# Side-chain replacements in a minibinder against RsmD

The target was the 16S rRNA (guanine(966)-N(2))-methyltransferase RsmD from an Oscillospiraceae bacterium: MLRIVSGSARGTKLVCPEGLSVRPTHDRVKEALFSMLNTKPVGAHVLDLFAGSGALGLEALSRGAEHAVFVDVAASSLSAARANAEKAHLSNRASFFQTDYVHFLENTEDRFDIIFMDPPYFEGFLLPALQIIAERKLLREDGLIYCETDASWNTPFSAPFSVIRDKKYGRARVLLLSEMSL

The starting design was a 67-residue minibinder: MTLYEQLKKMSDEEADEYYEKEGSSMDYQSQRTFGGLIGQIRLAIRRYGDDLKAEYDAKVERFYEAQ

The two are predicted to dock like this:
């Protein structure tokens, strides 16, 4: 069962779109992620680029983020994310876009302190997303990118991103990235 | 006509309509994969013309075979 773990909306149970597969390690990964982020969510502008139920972006809002943008190509994802934001009383700090991740990243005029990327595994979406983020300077100074993928994935990242954390949770591999200044 | 060739002829609005229509019968995970693939193809067309067409034609074929 998905729920908001901490912050102003702690304990809110989240609905999922039909067919969304929640990995067995999801709660461990989310708790570990937000422990690593510490106070970074406070005041942050956040992007949840493959939103699904909105679990990551909503957790960031509950922990004090200023605003979260939720992107997913599936209408049912955004219906769930909107309903969850309303249930958590976070809608006034949320924006929702039904579009593919490439279109969003190529056209957004926003910049972000935290970007969450939890795409479908094995489809090769992470590297193109990272390339656009770097080219368009979408990550703010001292910003962080969270990537989730399959444990077998080992494609190296190139500049300008540095890996701060690289950890496996069962069949999930999680990466926390920063961008080098200059 | 391949999906690559079809998307080359489409505006953004036409591609959105195509995604909604073609994806309406797909399950949730396939919808998200298909949407991302369309996004990648449109970027490849915009940046590289036909240079990556064969790669994406194969990727599209594999996607439909898995349906």
């Amino acid at each position: 069962m998905l729920r908001i773990v901490s912050g102003s909306a702690r304990g809110t149970k989240l609905v999922c779109p039909e067919g969304l597969s929640v990995r067995p390690t999801h709660d461990r990964v989310k708790e570990a992620l937000f422990s690593m982020l510490n106070t970074k969510p406070v005041g942050a502008h956040v992007l949840d680029l493959f939103a699904g139920s909105g679990a990551l972006g909503l957790e960031a809002l509950s922990r004090g983020a200023e605003h979260a943008v939720f992107v997913d190509v599936a209408a049912s994802s955004l219906s769930a994310a909107r309903a969850n934001a309303e249930k958590a009383h976070l809608s006034n700090r949320a924006s929702f876009f039904q579009t593919d991740y490439v279109h969003f990243l190529e056209n957004t005029e926003d910049r972000f302190d935290i970007i969450f990327m939890d795409p479908p595994y094995f489809e090769g979406f992470l590297l193109p997303a990272l390339q656009i983020i770097a080219e368009r300077k979408l990550l703010r100074e001292d910003g962080l990118i969270y990537c989730e993928t399959d444990a077998s994935w080992n494609t190296p990242f190139s500049a300008p991103f540095s890996v701060i954390r690289d950890k496996k949770y069962g069949r999930a591999r999680v990466l926390l990235l920063s961008e080098m200044s200059l | 006509m391949t999906l690559y060739e079809q998307l080359k002829k489409m505006s953004d609005e036409e591609a959105d309509e195509y995604y909604e229509k073609e994806g309406s019968s797909m399950d949730y995970q396939s919808q998200r994969t298909f949407g991302g693939l369309i996004g990648q193809i449109r970027l490849a067309i915009r940046r590289y013309g036909d240079d990556l067409k064969a790669e994406y034609d194969a990727k599209v074929e594999r996607f439909y075979e898995a349906q």

The site included target loops around Pro17–Leu20, Phe50 and Pro120–Phe125, the neighbouring Asp72 and Val73, and a helical surface bearing Tyr101, Val102, Glu106, Ile132 and Glu135. The binder faced it mainly with helix 3, supported by helices 2 and 4. All structures and binding effects were computed, and none was measured. Each design was compared with its parent sequence, the best one available at that point.

## 1. E20D and R46A

Binder Glu20 had hydrogen-bonded to target Gln98, while binder Arg46 had formed a salt bridge with target Glu106. With E20D and R46A together, predicted binding was greatly reduced, and no reliable complex emerged. The shorter aspartate may have fallen short of its partner, and alanine could not pair with a carboxylate, but the two effects were not separated.

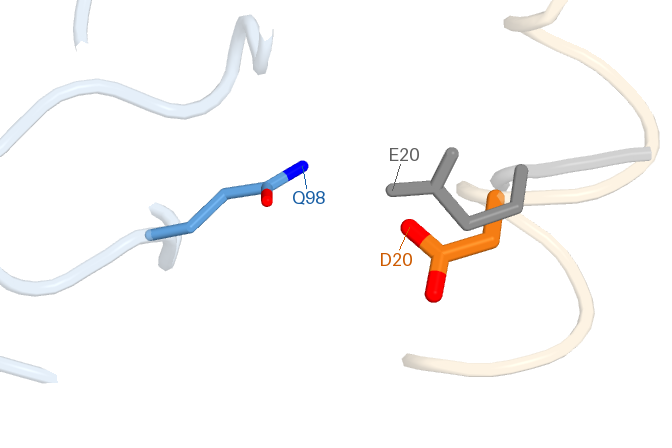
E20D is shown beside target Gln98, with the old side chain in gray, the new one in orange and the target residue in blue. Here and below, any dashes link polar atoms that lie close in one sampled model; some don't hold up in repeat predictions, and the text doesn't count them.

## 2. R32G and L43A

Both replacements lay in helix 3. Binder Arg32 had paired with target Asp72, hydrogen-bonded to the Phe50 backbone and rested against Val73. Binder Leu43 had lain against target Val102, Glu106 and Ile132. The design was predicted to bind far worse, and its placement on the target was uncertain. Losing a polar anchor, losing nonpolar packing or loosening the helix with glycine could each have contributed.

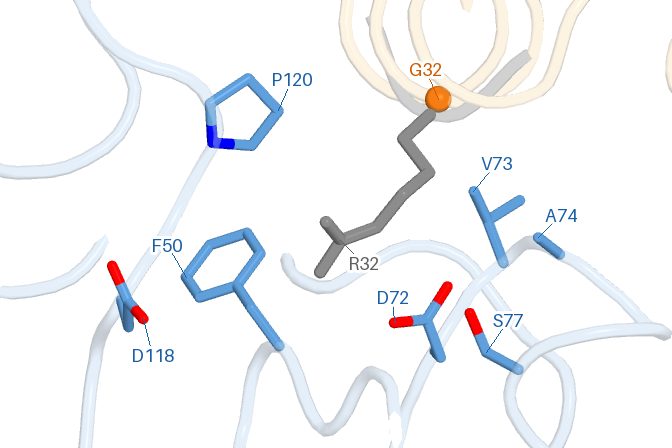
R32G is superimposed on the parent's pose, near target Phe50, Asp72 and Val73.

## 3. R32E and R47Y

R32E reversed the charge facing target Asp72. R47Y replaced a helix 3 arginine that had formed salt bridges with target Glu106 and Glu135. The pair was predicted to be strongly deleterious and gave no trustworthy binding geometry. Glutamate would be expected to repel Asp72, and neutral tyrosine could not supply the lost positive charge, so either could have been responsible.

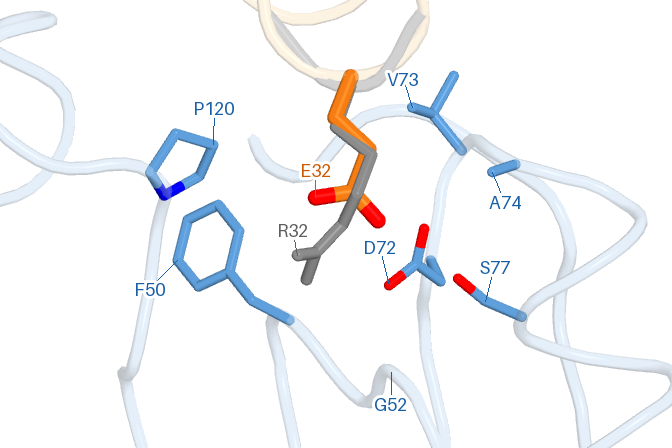
R32E is overlaid on the parent's pose, with target Phe50, Gly52 and Asp72 nearby.

## 4. L43D

Binder Leu43, which had covered target Val102, Glu106 and Ile132, was changed to aspartate. This alone was predicted to diminish binding sharply, leaving the binder without a well-defined position. A carboxylate probably suited this spot poorly, since it would have to shed water beside valine and isoleucine while approaching the like charge of Glu106.

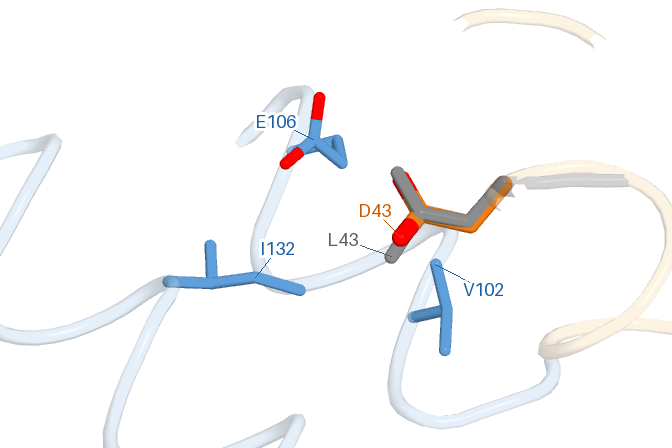
L43D is placed in the parent's pose, facing target Val102, Glu106 and Ile132.

## 5. T33Y and G36L

In helix 3, Thr33 had touched target Glu123, whereas Gly36 had only grazed target Tyr101 and Phe125. Predicted binding was reduced by the combination of T33Y and G36L.

The new Tyr33 lay against target Phe125, and Leu36 reached target Phe50, Tyr101, Pro120 and Phe125. Elsewhere, binder Arg32 gained contact with target Pro120, and binder Tyr28 lost target Ala74. These mostly added contacts did not explain the decline, a reminder that more contact need not mean a better fit.

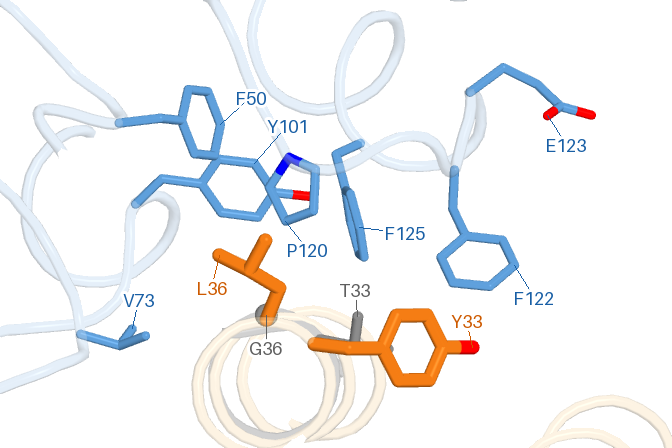
G36L and T33Y are shown among target Phe50, Tyr101, Pro120, Glu123 and Phe125.

## 6. R32I

Isoleucine took the place of binder Arg32, the partner of target Asp72, Val73 and the Phe50 backbone. Predicted binding was severely reduced, and the complex could not be modelled with confidence. This single replacement showed that position 32 mattered in its own right. A short, branched hydrocarbon presumably could not replace arginine's reach, charge and hydrogen bonding. The starting design remained the parent sequence.

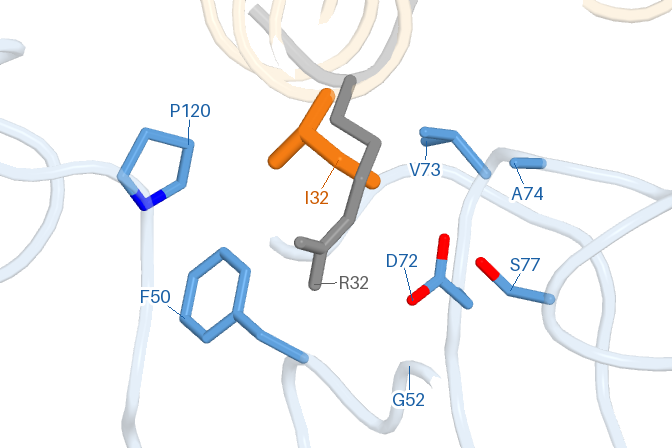
R32I is shown with target Phe50, Asp72, Val73 and Pro120.

## 7. K59L

Binder Lys59, in helix 4, had donated a hydrogen bond to the backbone of target Glu123. K59L was predicted to boost binding and was carried into the new parent sequence.

Leu59 settled against target Phe122 and Glu123. Binder Thr33 shifted from target Glu123 to Phe122 and Phe125, and binder Arg32 picked up target Pro120. Nonpolar packing around this aromatic loop apparently outweighed the lysine's hydrogen bond. The bond between binder Glu20 and target Gln98 also disappeared, suggesting that it was dispensable.

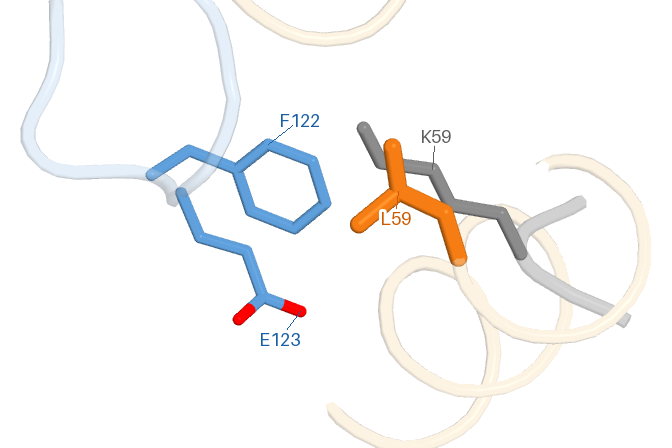
K59L is shown next to target Phe122 and Glu123.

## 8. T33D and G35S

Binder Thr33 now rested on target Phe122 and Phe125, while Gly35, in the same helix, made only glancing contact with target Val73 and Asp100. The design carrying T33D and G35S was predicted to bind much worse and yielded no dependable pose. A charge against aromatic rings may have been costly, or serine may have crowded a close approach of the helix. Neither was tested alone.

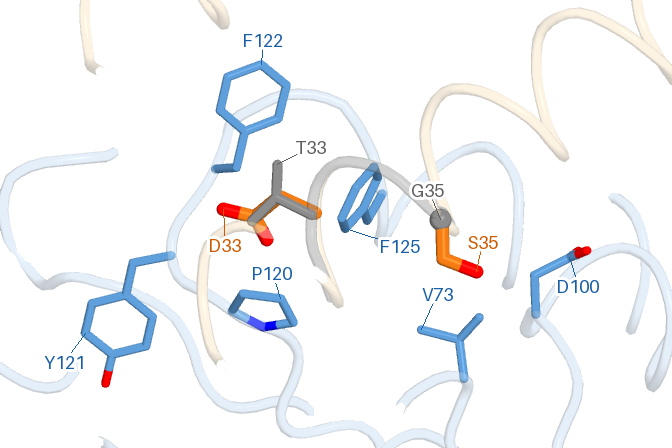
T33D and G35S are mapped onto the parent's pose, near target Val73, Asp100, Phe122 and Phe125.

## 9. R32A and R47Y

R32A trimmed away the side chain that had engaged target Phe50, Asp72, Val73 and Pro120. R47Y removed the positive partner of target Glu106 and Glu135. Together they were predicted to diminish binding greatly, with no credible docked arrangement. Unlike design 3, this one added no negative charge, so repulsion from a new carboxylate was apparently not needed for a large loss.

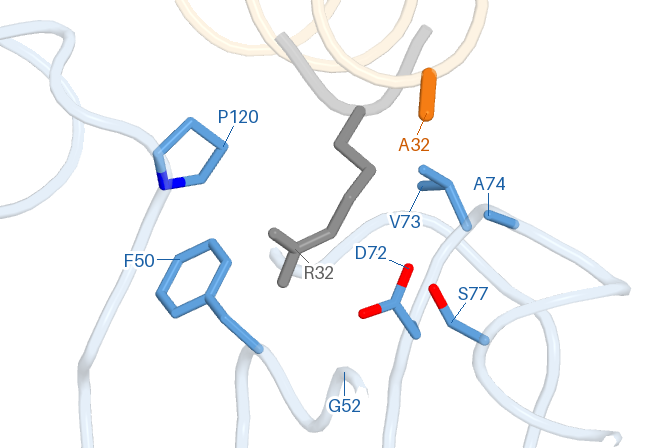
R32A is shown opposite target Phe50, Asp72, Val73 and Pro120.

## 10. R32L

Leucine was substituted for binder Arg32, which had combined polar bonds to target Asp72 and the Phe50 backbone with packing against Val73 and Pro120. The replacement was predicted to be highly deleterious, and the binder's orientation was unresolved. Leucine favors helices more than isoleucine does, so their shared outcome pointed to the missing guanidinium group rather than to helix stability.

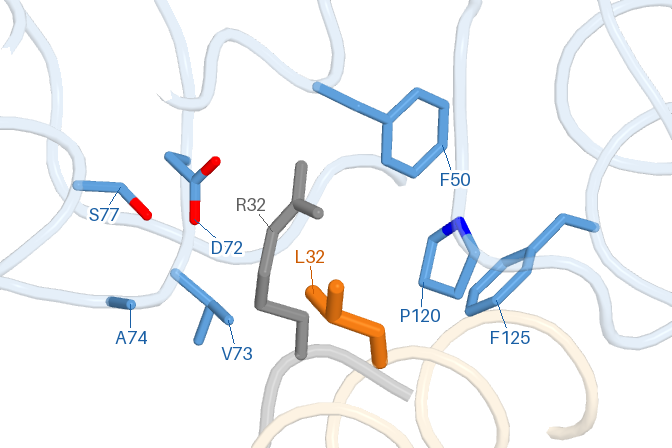
R32L is shown amid target Phe50, Asp72, Val73, Pro120 and Phe125.

## 11. T33I and G36Y

T33I replaced the threonine lying against target Phe122 and Phe125. G36Y added a ring where glycine had scarcely met target Tyr101 and Phe125. Predicted binding was improved, and both replacements joined K59L in the parent sequence.

Ile33 kept threonine's aromatic partners and added target Pro120. Tyr36 spread across target Phe50, Val73, Asp100, Tyr101, Pro120 and Phe125, and binder Leu37 also gained contact with that last residue. Tyrosine plausibly filled a largely nonpolar hollow, while isoleucine preserved threonine's branched shape without its hydroxyl. Design 5 had also enlarged both positions, so shape seemed to matter more than bulk alone. However, that design lacked K59L, and neither isolated one position.

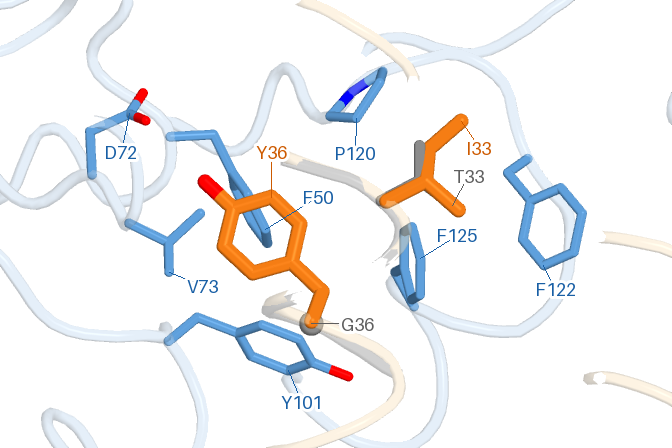
G36Y and T33I are shown with target Phe50, Val73, Tyr101, Pro120, Phe122 and Phe125.

## 12. Y28L

Binder Tyr28, early in helix 3, had leaned on target Pro17, Gly19 and Leu20 and hydrogen-bonded to Ser77. With Y28L, the design was predicted to bind worse.

Leucine retained the loop contacts but not the hydrogen bond. Binder Gln29 and Arg32 gained contact with target Leu20, while binder Leu43 lost target Ile132. Tyrosine's combination of a broad ring and a polar tip probably seated the helix better.

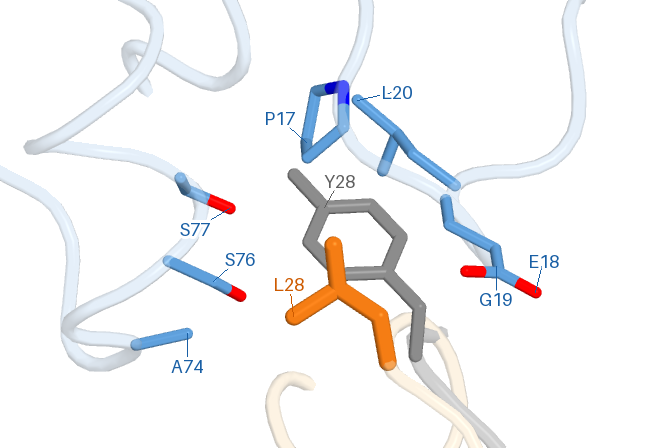
Y28L is shown beside target Pro17, Gly19, Leu20 and Ser77.

## 13. R47F and R62M

Both binder arginines had formed salt bridges, Arg47 with target Glu106 and Glu135, and Arg62, from helix 4, with target Glu123. R47F with R62M left predicted binding far lower, and no convincing complex was obtained. Nonpolar side chains probably left these acidic patches uncompensated. Every design that changed Arg47 had fared badly, but each carried a second replacement, so its own contribution remained uncertain.

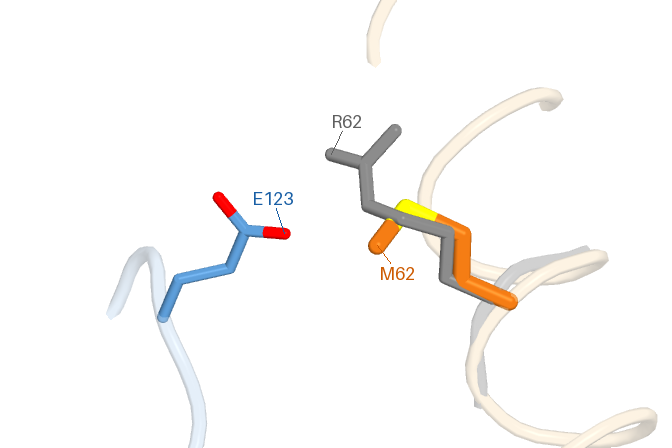
R62M is superimposed on the parent's pose, beside target Glu123.

## 14. G39F

Binder Gly39, in helix 3, had only brushed target Asp100 and Val102. Phenylalanine here was predicted to be deleterious.

The ring met target Asp100 and His103. New hydrogen bonds joined binder Tyr36 to the target Val73 backbone and binder Tyr48 to target Gln131. However, binder Gln40 traded packing on target Tyr101 for Pro128, and binder Leu43 lost target Glu106. The bulky ring may have nudged the helix out of a better arrangement.

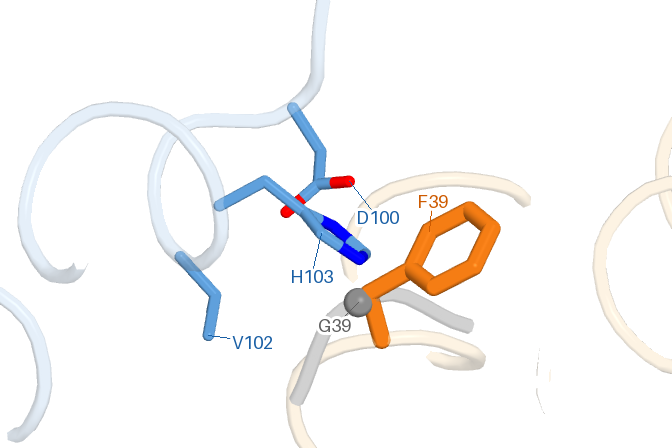
G39F is shown near target Asp100, Val102 and His103.

## 15. Q31A

Q31A shortened a helix 3 side chain that had made only marginal contact with target Val73. Predicted binding was essentially unchanged, and the parent sequence was kept. Ala31 had no persistent contact with the target, consistent with a peripheral position that contributed little despite lying next to binder Arg32.

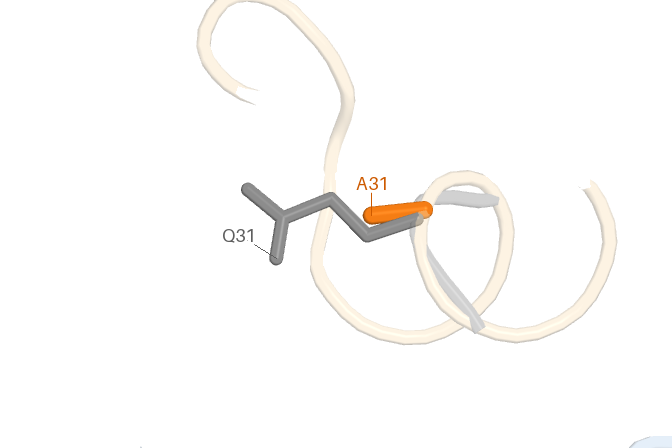
Q31A is shown with no target residue near enough to be drawn.

## 16. Y19K and R32T

Binder Tyr19, in helix 2, had rested against target Val73. Binder Arg32 had touched the same valine and target Pro120 while bonding to Asp72 and the Phe50 backbone. Y19K with R32T was predicted to bind far worse, and no pose could be assigned reliably. Given designs 6 and 10, losing the arginine was probably sufficient, leaving the effect of Y19K unknown.

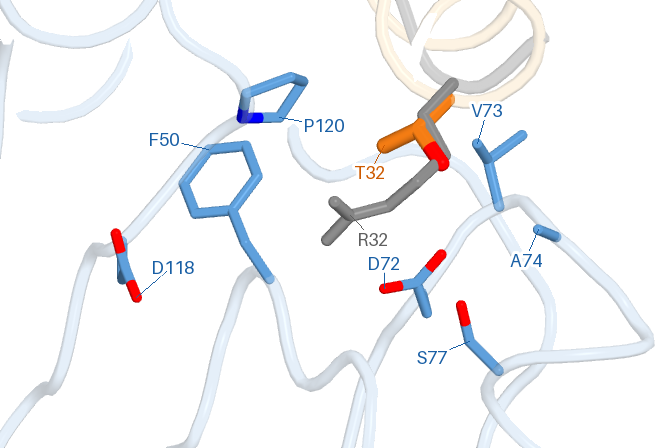
R32T is overlaid on the parent's pose, near target Phe50, Asp72, Val73 and Pro120.

## The final design and what the target favored

The best overall was design 11, which carried T33I, G36Y and K59L: MTLYEQLKKMSDEEADEYYEKEGSSMDYQSQRIFGYLIGQIRLAIRRYGDDLKAEYDALVERFYEAQ

It was predicted to bind far better than the starting design, and its interface was modelled with confidence.

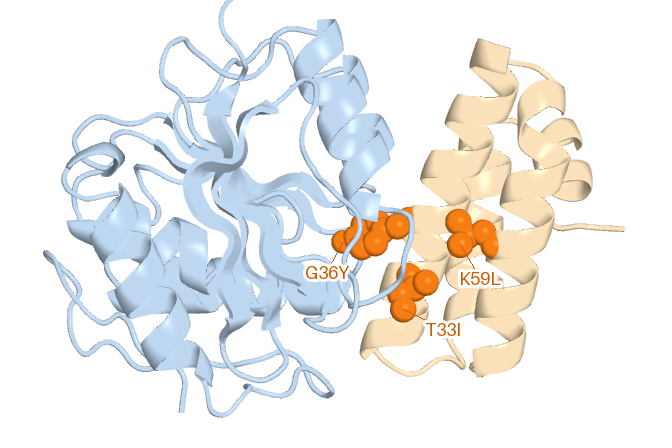
The final complex is shown with the target in pale blue, the binder in pale orange and the T33I, G36Y and K59L side chains as orange spheres.

The predictions favored a nonpolar centre with specific polar anchors. On the binder, the clearest requirements were arginine at 32, reaching target Asp72 and the Phe50 backbone, and a nonpolar residue such as leucine at 43, against target Val102 and Ile132. Tyrosine was preferred at 28, where it could both pack and hydrogen-bond. Around target Pro120, Phe122 and Phe125, the favored binder residues were Leu59 and, as a pair, Ile33 and Tyr36.

Binder Tyr19, Leu37, Gln40 and Phe63 added packing, with Gln40 also bonding to the target Gly124 backbone, and binder Arg47 and Arg62 paired with target glutamates. None of these was tested alone. Position 31 tolerated alanine.

The predictions argued against replacing Arg32, putting carboxylates against nonpolar patches, stripping positive charge from opposite the target's glutamates, or adding a bulky ring at 39. Larger side chains were favored only where their shape appeared to suit the surface.